Student: This target's chain ends in a phenylalanine, an aromatic ring on a loop at the binding site. How does a nanobody meet it?

The target is a DUF771 domain-containing protein from Enterococcus: MTQLIESKISIKIPSNLILIEKAKVLELENQSLIGQTWNAKDVTNRLGGKDIRDWKLVFYKHREEVDIKNGGFVKFPTRKGMPWKFHAKMTAHFIDNHWKEFMETKDRF

The starting nanobody is: QLQLVESGGGLVQAGGSMRLSCAASRNLDFYIMGWHRQAPGKQRELVAKIDDDGSYYADSVKGRFTISRDNTKNTVYLQMNSLKVEDTAVYYCAALNLKTGKIYWGQGTQVTVSS

Modelled complex:
């Protein structure tokens, strides 16, 4: 026979911390772009959802910086049928930092 | 060096259909292919473009024109339906090399839409 003694305790949560559900943490991480990989459609959608493909030129122009082979965040296709792959968070920052260049490129071709 | 040769232009009645072809001298991997047009007295304008990931259309032709490509023939097509008199122009095939940024142009083919 197990005897149980119950008591009430108060645990102070420091003001810089919160208690949240594990499922909510995972949901927020998904929304933060952390760990996400983007394809060409995702980049198009980020740039306004129009089927504008000129943005590829911007990544090719900056290839030395952004290519994964040089420590960057973009995996360039090397042959037909190979997909583009982008580190989502790093690519979002790159687009934001080069917004003017992306907007000026859309009418080039 | 990429060479582009357009064909398929001519005279057509309003409401009619026409298909333009653009034969390329080499494989089109890593190119954006496009059709532009220039009407008399107007600036050249984009009509449609296509790459490995999809296609884009100017608002004035959306729903009426279809761009496609045949990778086995290195050929790009522009299917033009429900043609209007304002579609009358010289139509140019164009190719953008994604790796170099260089743009190649064909010599153009005349499309005339009569009422």
């Amino acid at each position: 026979m197990t005897q149980l003694i119950e008591s009430k305790i108060s645990i102070k949560i420091p003001s810089n911390l919160i208690l949240i559900e594990k499922a909510k943490v995972l949901e927020l991480e998904n929304q933060s772009l952390i760990g996400q990989t983007w394809n060409a459609k995702d980049v198009t959608n980020r740039l306004g959802g129009k089927d504008i493909r000129d943005w590829k030129l911007v990544f090719y122009k900056h290839r030395e910086e952004v290519d994964i082979k040089n420590g960057g965040f973009v995996k360039f296709p090397t042959r037909k049928g190979m997909p583009w792959k982008f580190h989502a968070k790093m690519t979002a920052h790159f687009i934001d930092n080069h917004w003017k260049e992306f907007m000026e490129t859309k009418d080039r071709f | 060096q990429l060479q582009l040769v357009e064909s398929g232009g001519g005279l057509v009645q309003a409401g009619g259909s026409m298909r333009l072809s653009c034969a390329a001298s080499r494989n089109l991997d890593f190119y954006i292919m496009g059709w532009h047009r220039q009407a008399p007295g107007k600036q050249r304008e984009l009509v449609a473009k296509i790459d490995d990931d999809g296609s884009y259309y100017a608002d004035s032709v959306k729903g009426r024109f279809t761009i496609s490509r045949d990778n086995t023939k290195n050929t790009v097509y522009l299917q033009m339906n429900s043609l209007k008199v304002e579609d009358t122009a010289v139509y140019y095939c164009a190719a953008l090399n994604l790796k170099t940024g260089k743009i190649y142009w064909g010599q153009g083919t005349q499309v005339t839409v009569s009422s």

Tutor: All the structures and outcomes here are computed, not measured. Numbering runs sequentially along each chain and follows no antibody scheme.

That ring is the target's Phe109. At the start, the binder surrounds it with Ile32 from CDR1, Lys49 from CDR2, and Ala94, Leu96 and Ile103 from CDR3. Binder Asp51 and Asp53 form salt bridges with target Lys56, binder Leu98 and Lys99 lie against target Tyr60, and binder Asp29 and Phe30 rest on the target loop from Pro77 to Lys80. Each design is made from the best so far, the incumbent, and compared with it.

Student: What do G101M and I103L in CDR3 do?

Tutor: Predicted binding is about the same, so the start remains the incumbent. Met101 leans on target Leu57, replacing glycine's backbone hydrogen bond to target Arg108. The pose shifts: Leu103 stays on target Phe109, joined by binder His36 and Leu46, but CDR1 gives up contacts with the Pro77 loop. Gains and losses may cancel.

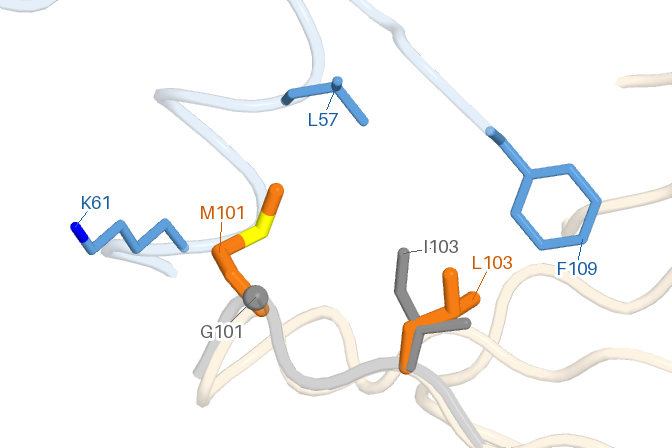
G101M and I103L near target Leu57, Lys61 and Phe109, with the old binder laid onto the new pose, old side chains gray, new ones orange and target residues blue. Dashes in these pictures mark polar contacts in a single prediction; the text goes by what most predictions agree on, which may be fewer bonds.

Student: And D53S in CDR2, paired with I103V?

Tutor: That design is inferior by the score. Asp53 pairs with target Lys56 and Ile103 touches target Phe109, and these replacements remove a charge and shorten a hydrophobic side chain. The variant cannot be placed reliably, so its contacts are unknown and neither replacement can be singled out.

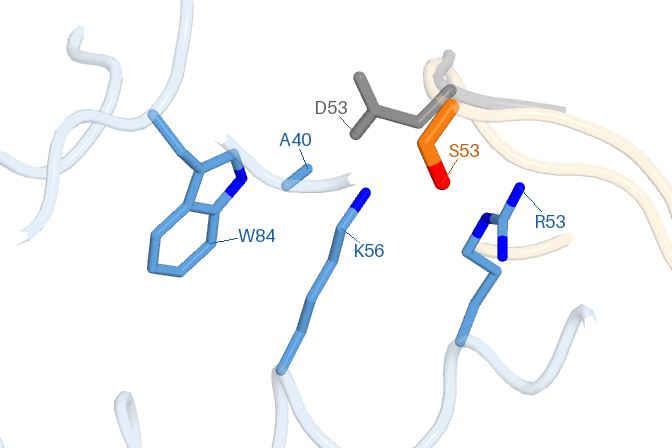
D53S laid onto the earlier pose, near target Ala40, Arg53, Lys56 and Trp84.

Student: How about G34V in CDR1 with L96V in CDR3?

Tutor: They are predicted to diminish binding sharply. In the incumbent, Leu96 presses on target Phe109 while Gly34 only grazes it. Valine adds bulk at one position and loses reach at the other, which may misshape the ring's pocket, though there is no dependable pose to check.

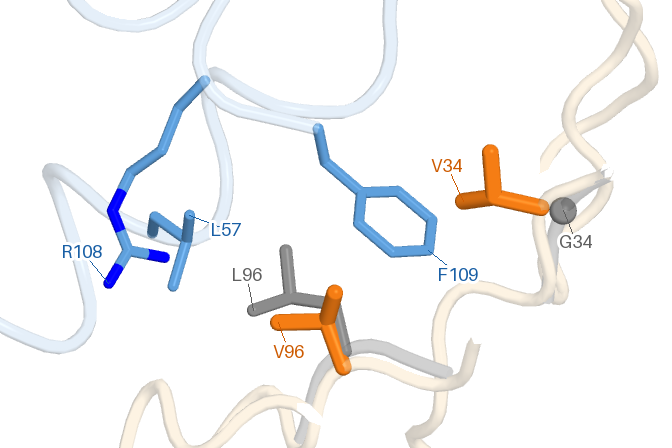
L96V and G34V laid onto the earlier pose, with target Leu57, Arg108 and Phe109.

Student: What comes of S55T in CDR2 with G101R?

Tutor: This design is predicted to bind more tightly and becomes the incumbent. Arg101 trades glycine's backbone bond for hydrogen bonds to target Thr105 and the backbone of target Leu57, despite the like charge of target Lys61 nearby. Position 55 makes only glancing contact before and after. As the pose shifts, CDR1 loses loop contacts, while binder Lys49 and Lys99 gain salt bridges to target Asp107 and Glu64, respectively. These polar links plausibly help, but the credit belongs to the pair.

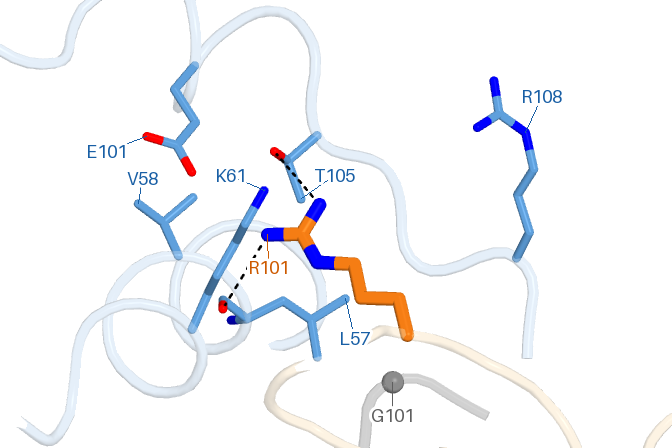
G101R among target Leu57, Lys61, Glu101, Thr105 and Arg108.

Student: What about two tyrosines, K49Y in CDR2 and L98Y in CDR3?

Tutor: By the score, that is far inferior. Lys49 holds the target's tail through the Asp107 salt bridge, a hydrogen bond to the Phe109 backbone and packing against that residue, while Leu98 rests on target Tyr60. Tyrosine lacks lysine's charge, and either ring might crowd its site, but no trustworthy pose emerges.

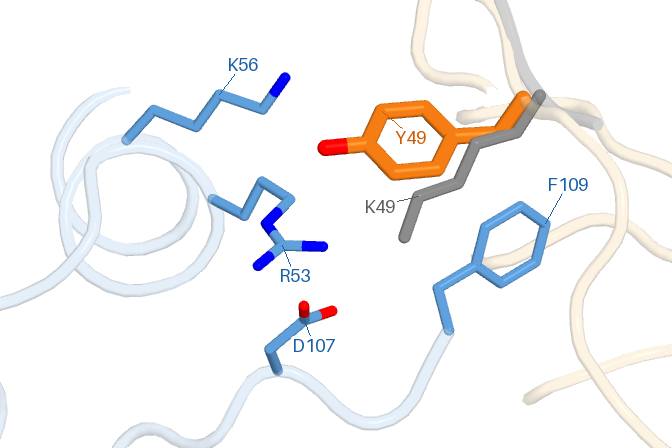
K49Y with target Arg53, Lys56, Asp107 and Phe109.

Student: How does A95L in CDR3 fare?

Tutor: It is predicted to bind more weakly. Alanine and leucine both merely brush target Phe109, so the contacts do not explain the loss.

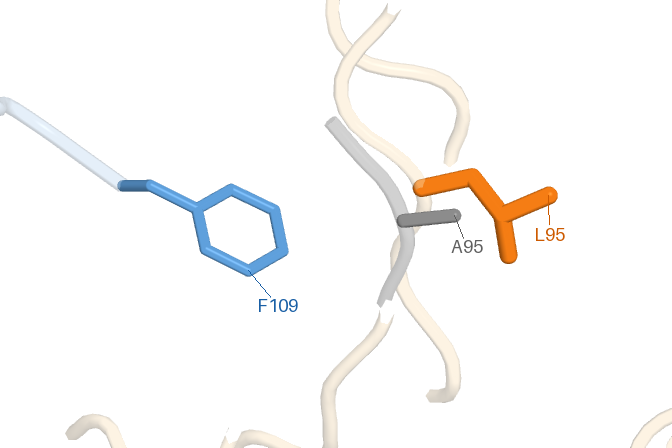
A95L beside target Phe109.

Student: And L98R?

Tutor: Predicted binding falls steeply, and the binder's placement becomes uncertain. Leucine offers a nonpolar surface to target Tyr60, on a helical stretch that also carries Lys56 and Lys61. Arginine probably spoils that packing while bringing positive charge into positive surroundings.

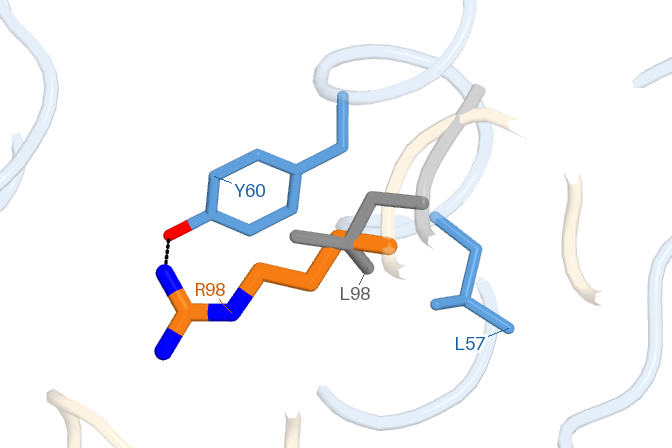
L98R near target Leu57 and Tyr60.

Student: What happens with D52E in CDR2 and R101E?

Tutor: Together they are predicted to diminish binding. Glu52 loses aspartate's backbone hydrogen bond with target Lys80, and Glu101 only skims the target where arginine makes two hydrogen bonds. The pose moves too, taking binder Lys99 away from target Glu64 and near the like charge of target Arg63. An acid might seem a natural partner for target Lys61, but no salt bridge appears.

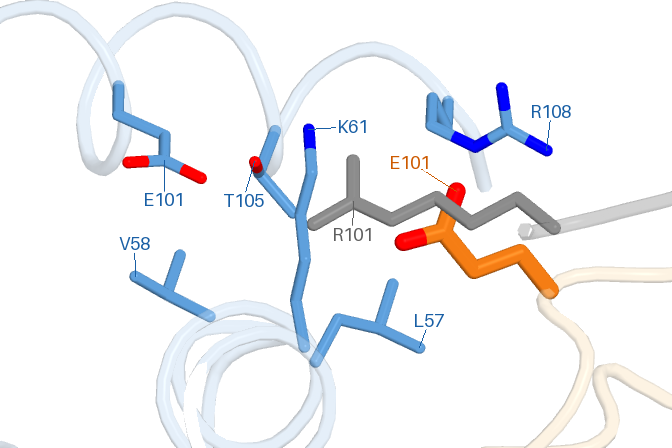
R101E with target Leu57, Lys61, Thr105 and Arg108.

Student: What if R101M is combined with I103L?

Tutor: The result is inferior by the score. Met101 lies against target Lys61 but loses the hydrogen bonds to target Leu57 and Thr105. Leu103 keeps contact with target Phe109, and binder His36 joins in. The added packing apparently does not repay the lost polar bonds.

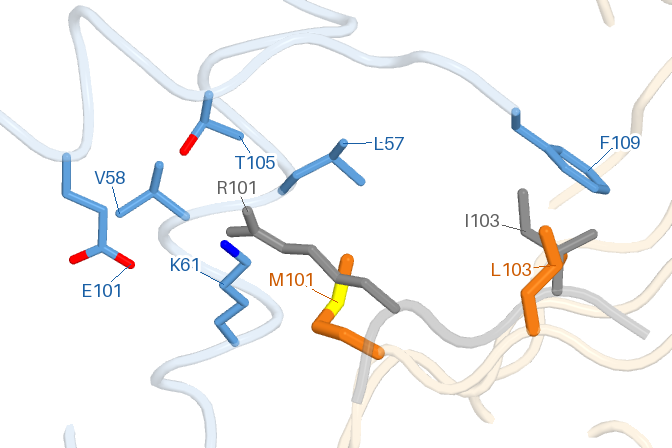
R101M and I103L near target Leu57, Lys61, Thr105 and Phe109.

Student: What does the charge reversal K49E do?

Tutor: It is predicted to weaken binding. Glutamate gives up lysine's hold on target Asp107 and Phe109, instead pairing with target Arg53 and touching target Arg108. The binder shifts, recovering CDR1's loop contacts but losing the links from its Lys99 to target Glu64 and its Arg101 to target Thr105. One new salt bridge seems to cost a wider network.

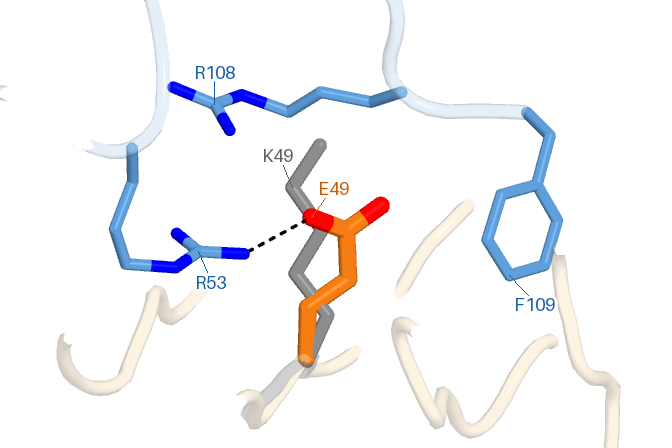
K49E with target Arg53, Arg108 and Phe109, the old binder laid onto the new pose.

Student: How do I32Y in CDR1 and L96Y turn out?

Tutor: That design is predicted to bind far more weakly. Both tyrosines still meet target Phe109 and now reach target Leu57, with Tyr32 also touching target Tyr60. The contacts alone do not account for this, though two large rings with polar tips may fit poorly where aliphatic side chains sit.

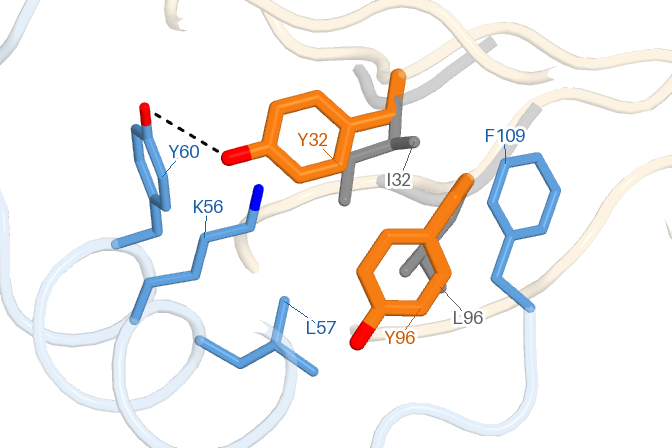
I32Y and L96Y among target Lys56, Leu57, Tyr60 and Phe109.

Student: And D52T?

Tutor: It is predicted to boost binding and is carried forward. Threonine keeps the backbone hydrogen bond with target Lys80 and adds a hydrogen bond to target Tyr60. Because this replacement comes alone, the gain is its own. A short, neutral hydroxyl side chain seems to suit the space between the target's helix and loop.

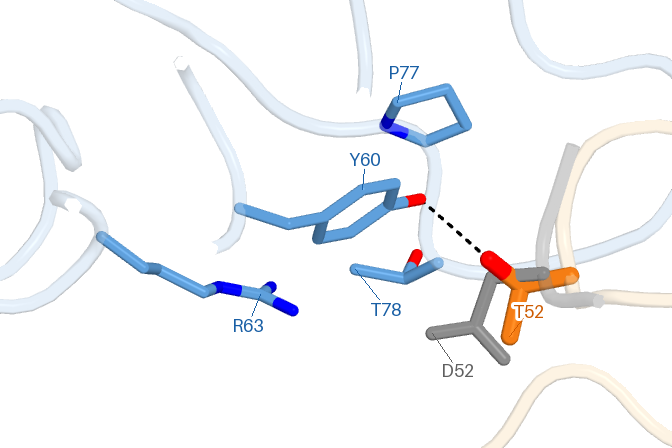
D52T near target Tyr60, Arg63, Pro77 and Thr78.

Student: What about Y31L in CDR1 together with T52D?

Tutor: This pair is inferior by the score. Position 31 has no lasting target contact either way. Asp52 bonds through its backbone to target Arg79 and Lys80, and binder Arg101 gains a salt bridge to target Glu101, but the bond to target Tyr60 disappears. That fits a preference for threonine, although Y31L may contribute.

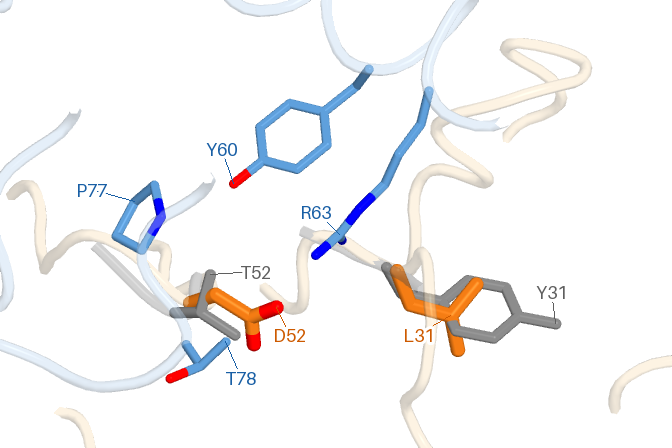
T52D and Y31L with target Tyr60, Arg63, Pro77 and Thr78.

Student: How does D53S do when its partner is I32L?

Tutor: The design is superior by the score and takes over as incumbent. Leu32 sits against target Phe109 just as isoleucine does. Ser53 exchanges the salt bridge to target Lys56 for a hydrogen bond and stays against target Pro77 and Trp84, though without aspartate's hydrogen bond to Trp84. Binder Thr52 settles onto target Thr78 and releases the Lys80 backbone. Either replacement could drive the gain, but an acid at binder position 53 is evidently dispensable here.

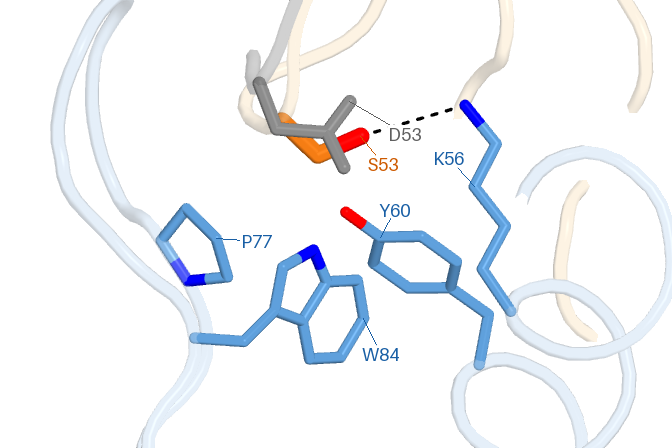
D53S among target Lys56, Tyr60, Pro77 and Trp84.

Student: What follows from F30Q in CDR1 and K99I in CDR3?

Tutor: Weaker binding is predicted. Neither residue at position 30 holds steadily to the target. Ile99 only grazes target Tyr60 and Lys61 and cannot make lysine's salt bridge to target Glu64. That loss is a plausible cause, even though binder Arg101 is no longer close to the like charge of Lys61.

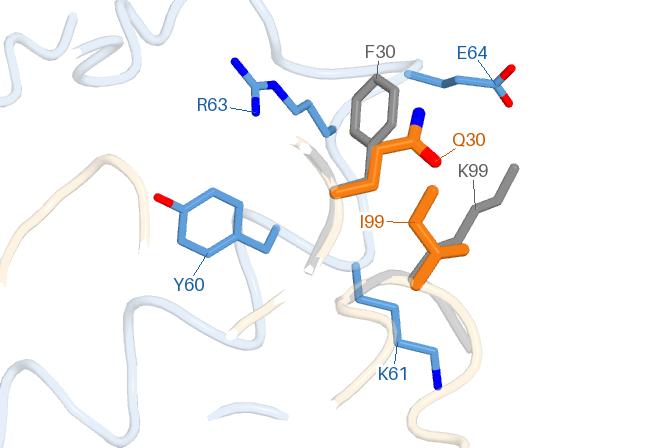
K99I and F30Q with target Tyr60, Lys61, Arg63 and Glu64.

Student: And F30M with R101N?

Tutor: They make a far inferior design by the score. Met30 gains contact with target Arg63, but Asn101 has no stable partner, giving up arginine's bond to the target's Leu57 backbone. Asparagine may be too short to reach, although its effect is not separated from that of F30M.

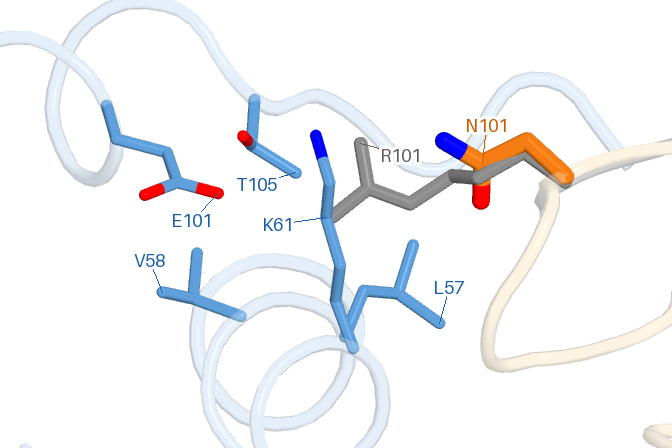
R101N near target Leu57, Lys61, Glu101 and Thr105.

Student: What does L96Q do?

Tutor: It is predicted to diminish binding greatly, leaving no reliable pose. Glutamine is similar in size to leucine but would put a polar amide against target Phe109. This single replacement suggests that the position needs a nonpolar side chain.

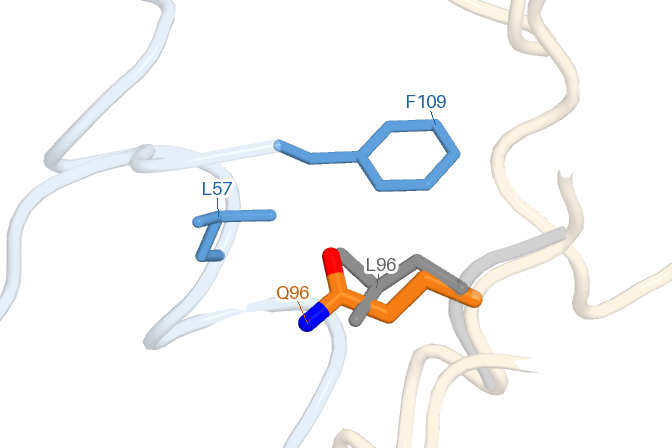
L96Q laid onto the earlier pose, beside target Leu57 and Phe109.

Student: How about T52Y?

Tutor: The variant is predicted to bind more weakly. Tyrosine spreads along target Pro77, Thr78 and Arg79, but loses threonine's hydrogen bonds to target Tyr60 and the Pro77 backbone. Binder Ser53 also comes off Pro77. Tyrosine's hydroxyl probably sits too far out to do the same job.

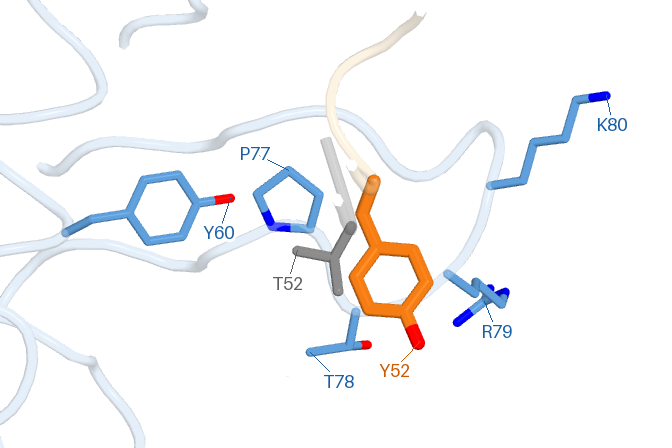
T52Y with target Tyr60 and the loop from Pro77 to Lys80.

Student: Which design stands best overall?

Tutor: The one carrying I32L, D52T, D53S, S55T and G101R. It is far superior to the start by the score, and its interface is predicted with confidence.

Its sequence is: QLQLVESGGGLVQAGGSMRLSCAASRNLDFYLMGWHRQAPGKQRELVAKIDTSGTYYADSVKGRFTISRDNTKNTVYLQMNSLKVEDTAVYYCAALNLKTRKIYWGQGTQVTVSS

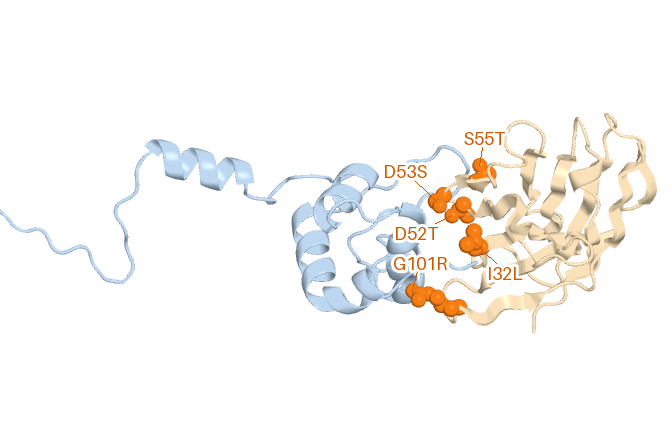
The whole final complex, with the target pale blue, the binder pale orange and side chains that differ from the start as orange spheres.

Student: So what does this target want from a binder?

Tutor: The predictions favor an aliphatic pocket for target Phe109, built from binder Leu32, Ala94, Leu96 and Ile103, with nonpolar Leu98 against target Tyr60. Around that core they favor long, positive side chains: Lys49 for target Asp107, Lys99 for target Glu64 and Arg101 for the target's Leu57 backbone, though the last two rest on paired replacements. In CDR2 they favor short polar residues, with Asp51 and Ser53 meeting target Lys56, and Thr52 linking target Tyr60 to the Pro77 loop. Binder Tyr56 also holds target Arg53, but no design varies it.

They disfavor paired tyrosines in the pocket, a polar residue at binder position 96, arginine at 98, an acid at 49, and extra bulk at 52 or 95. Added contact tends not to pay when it displaces a well-placed hydrogen bond or salt bridge.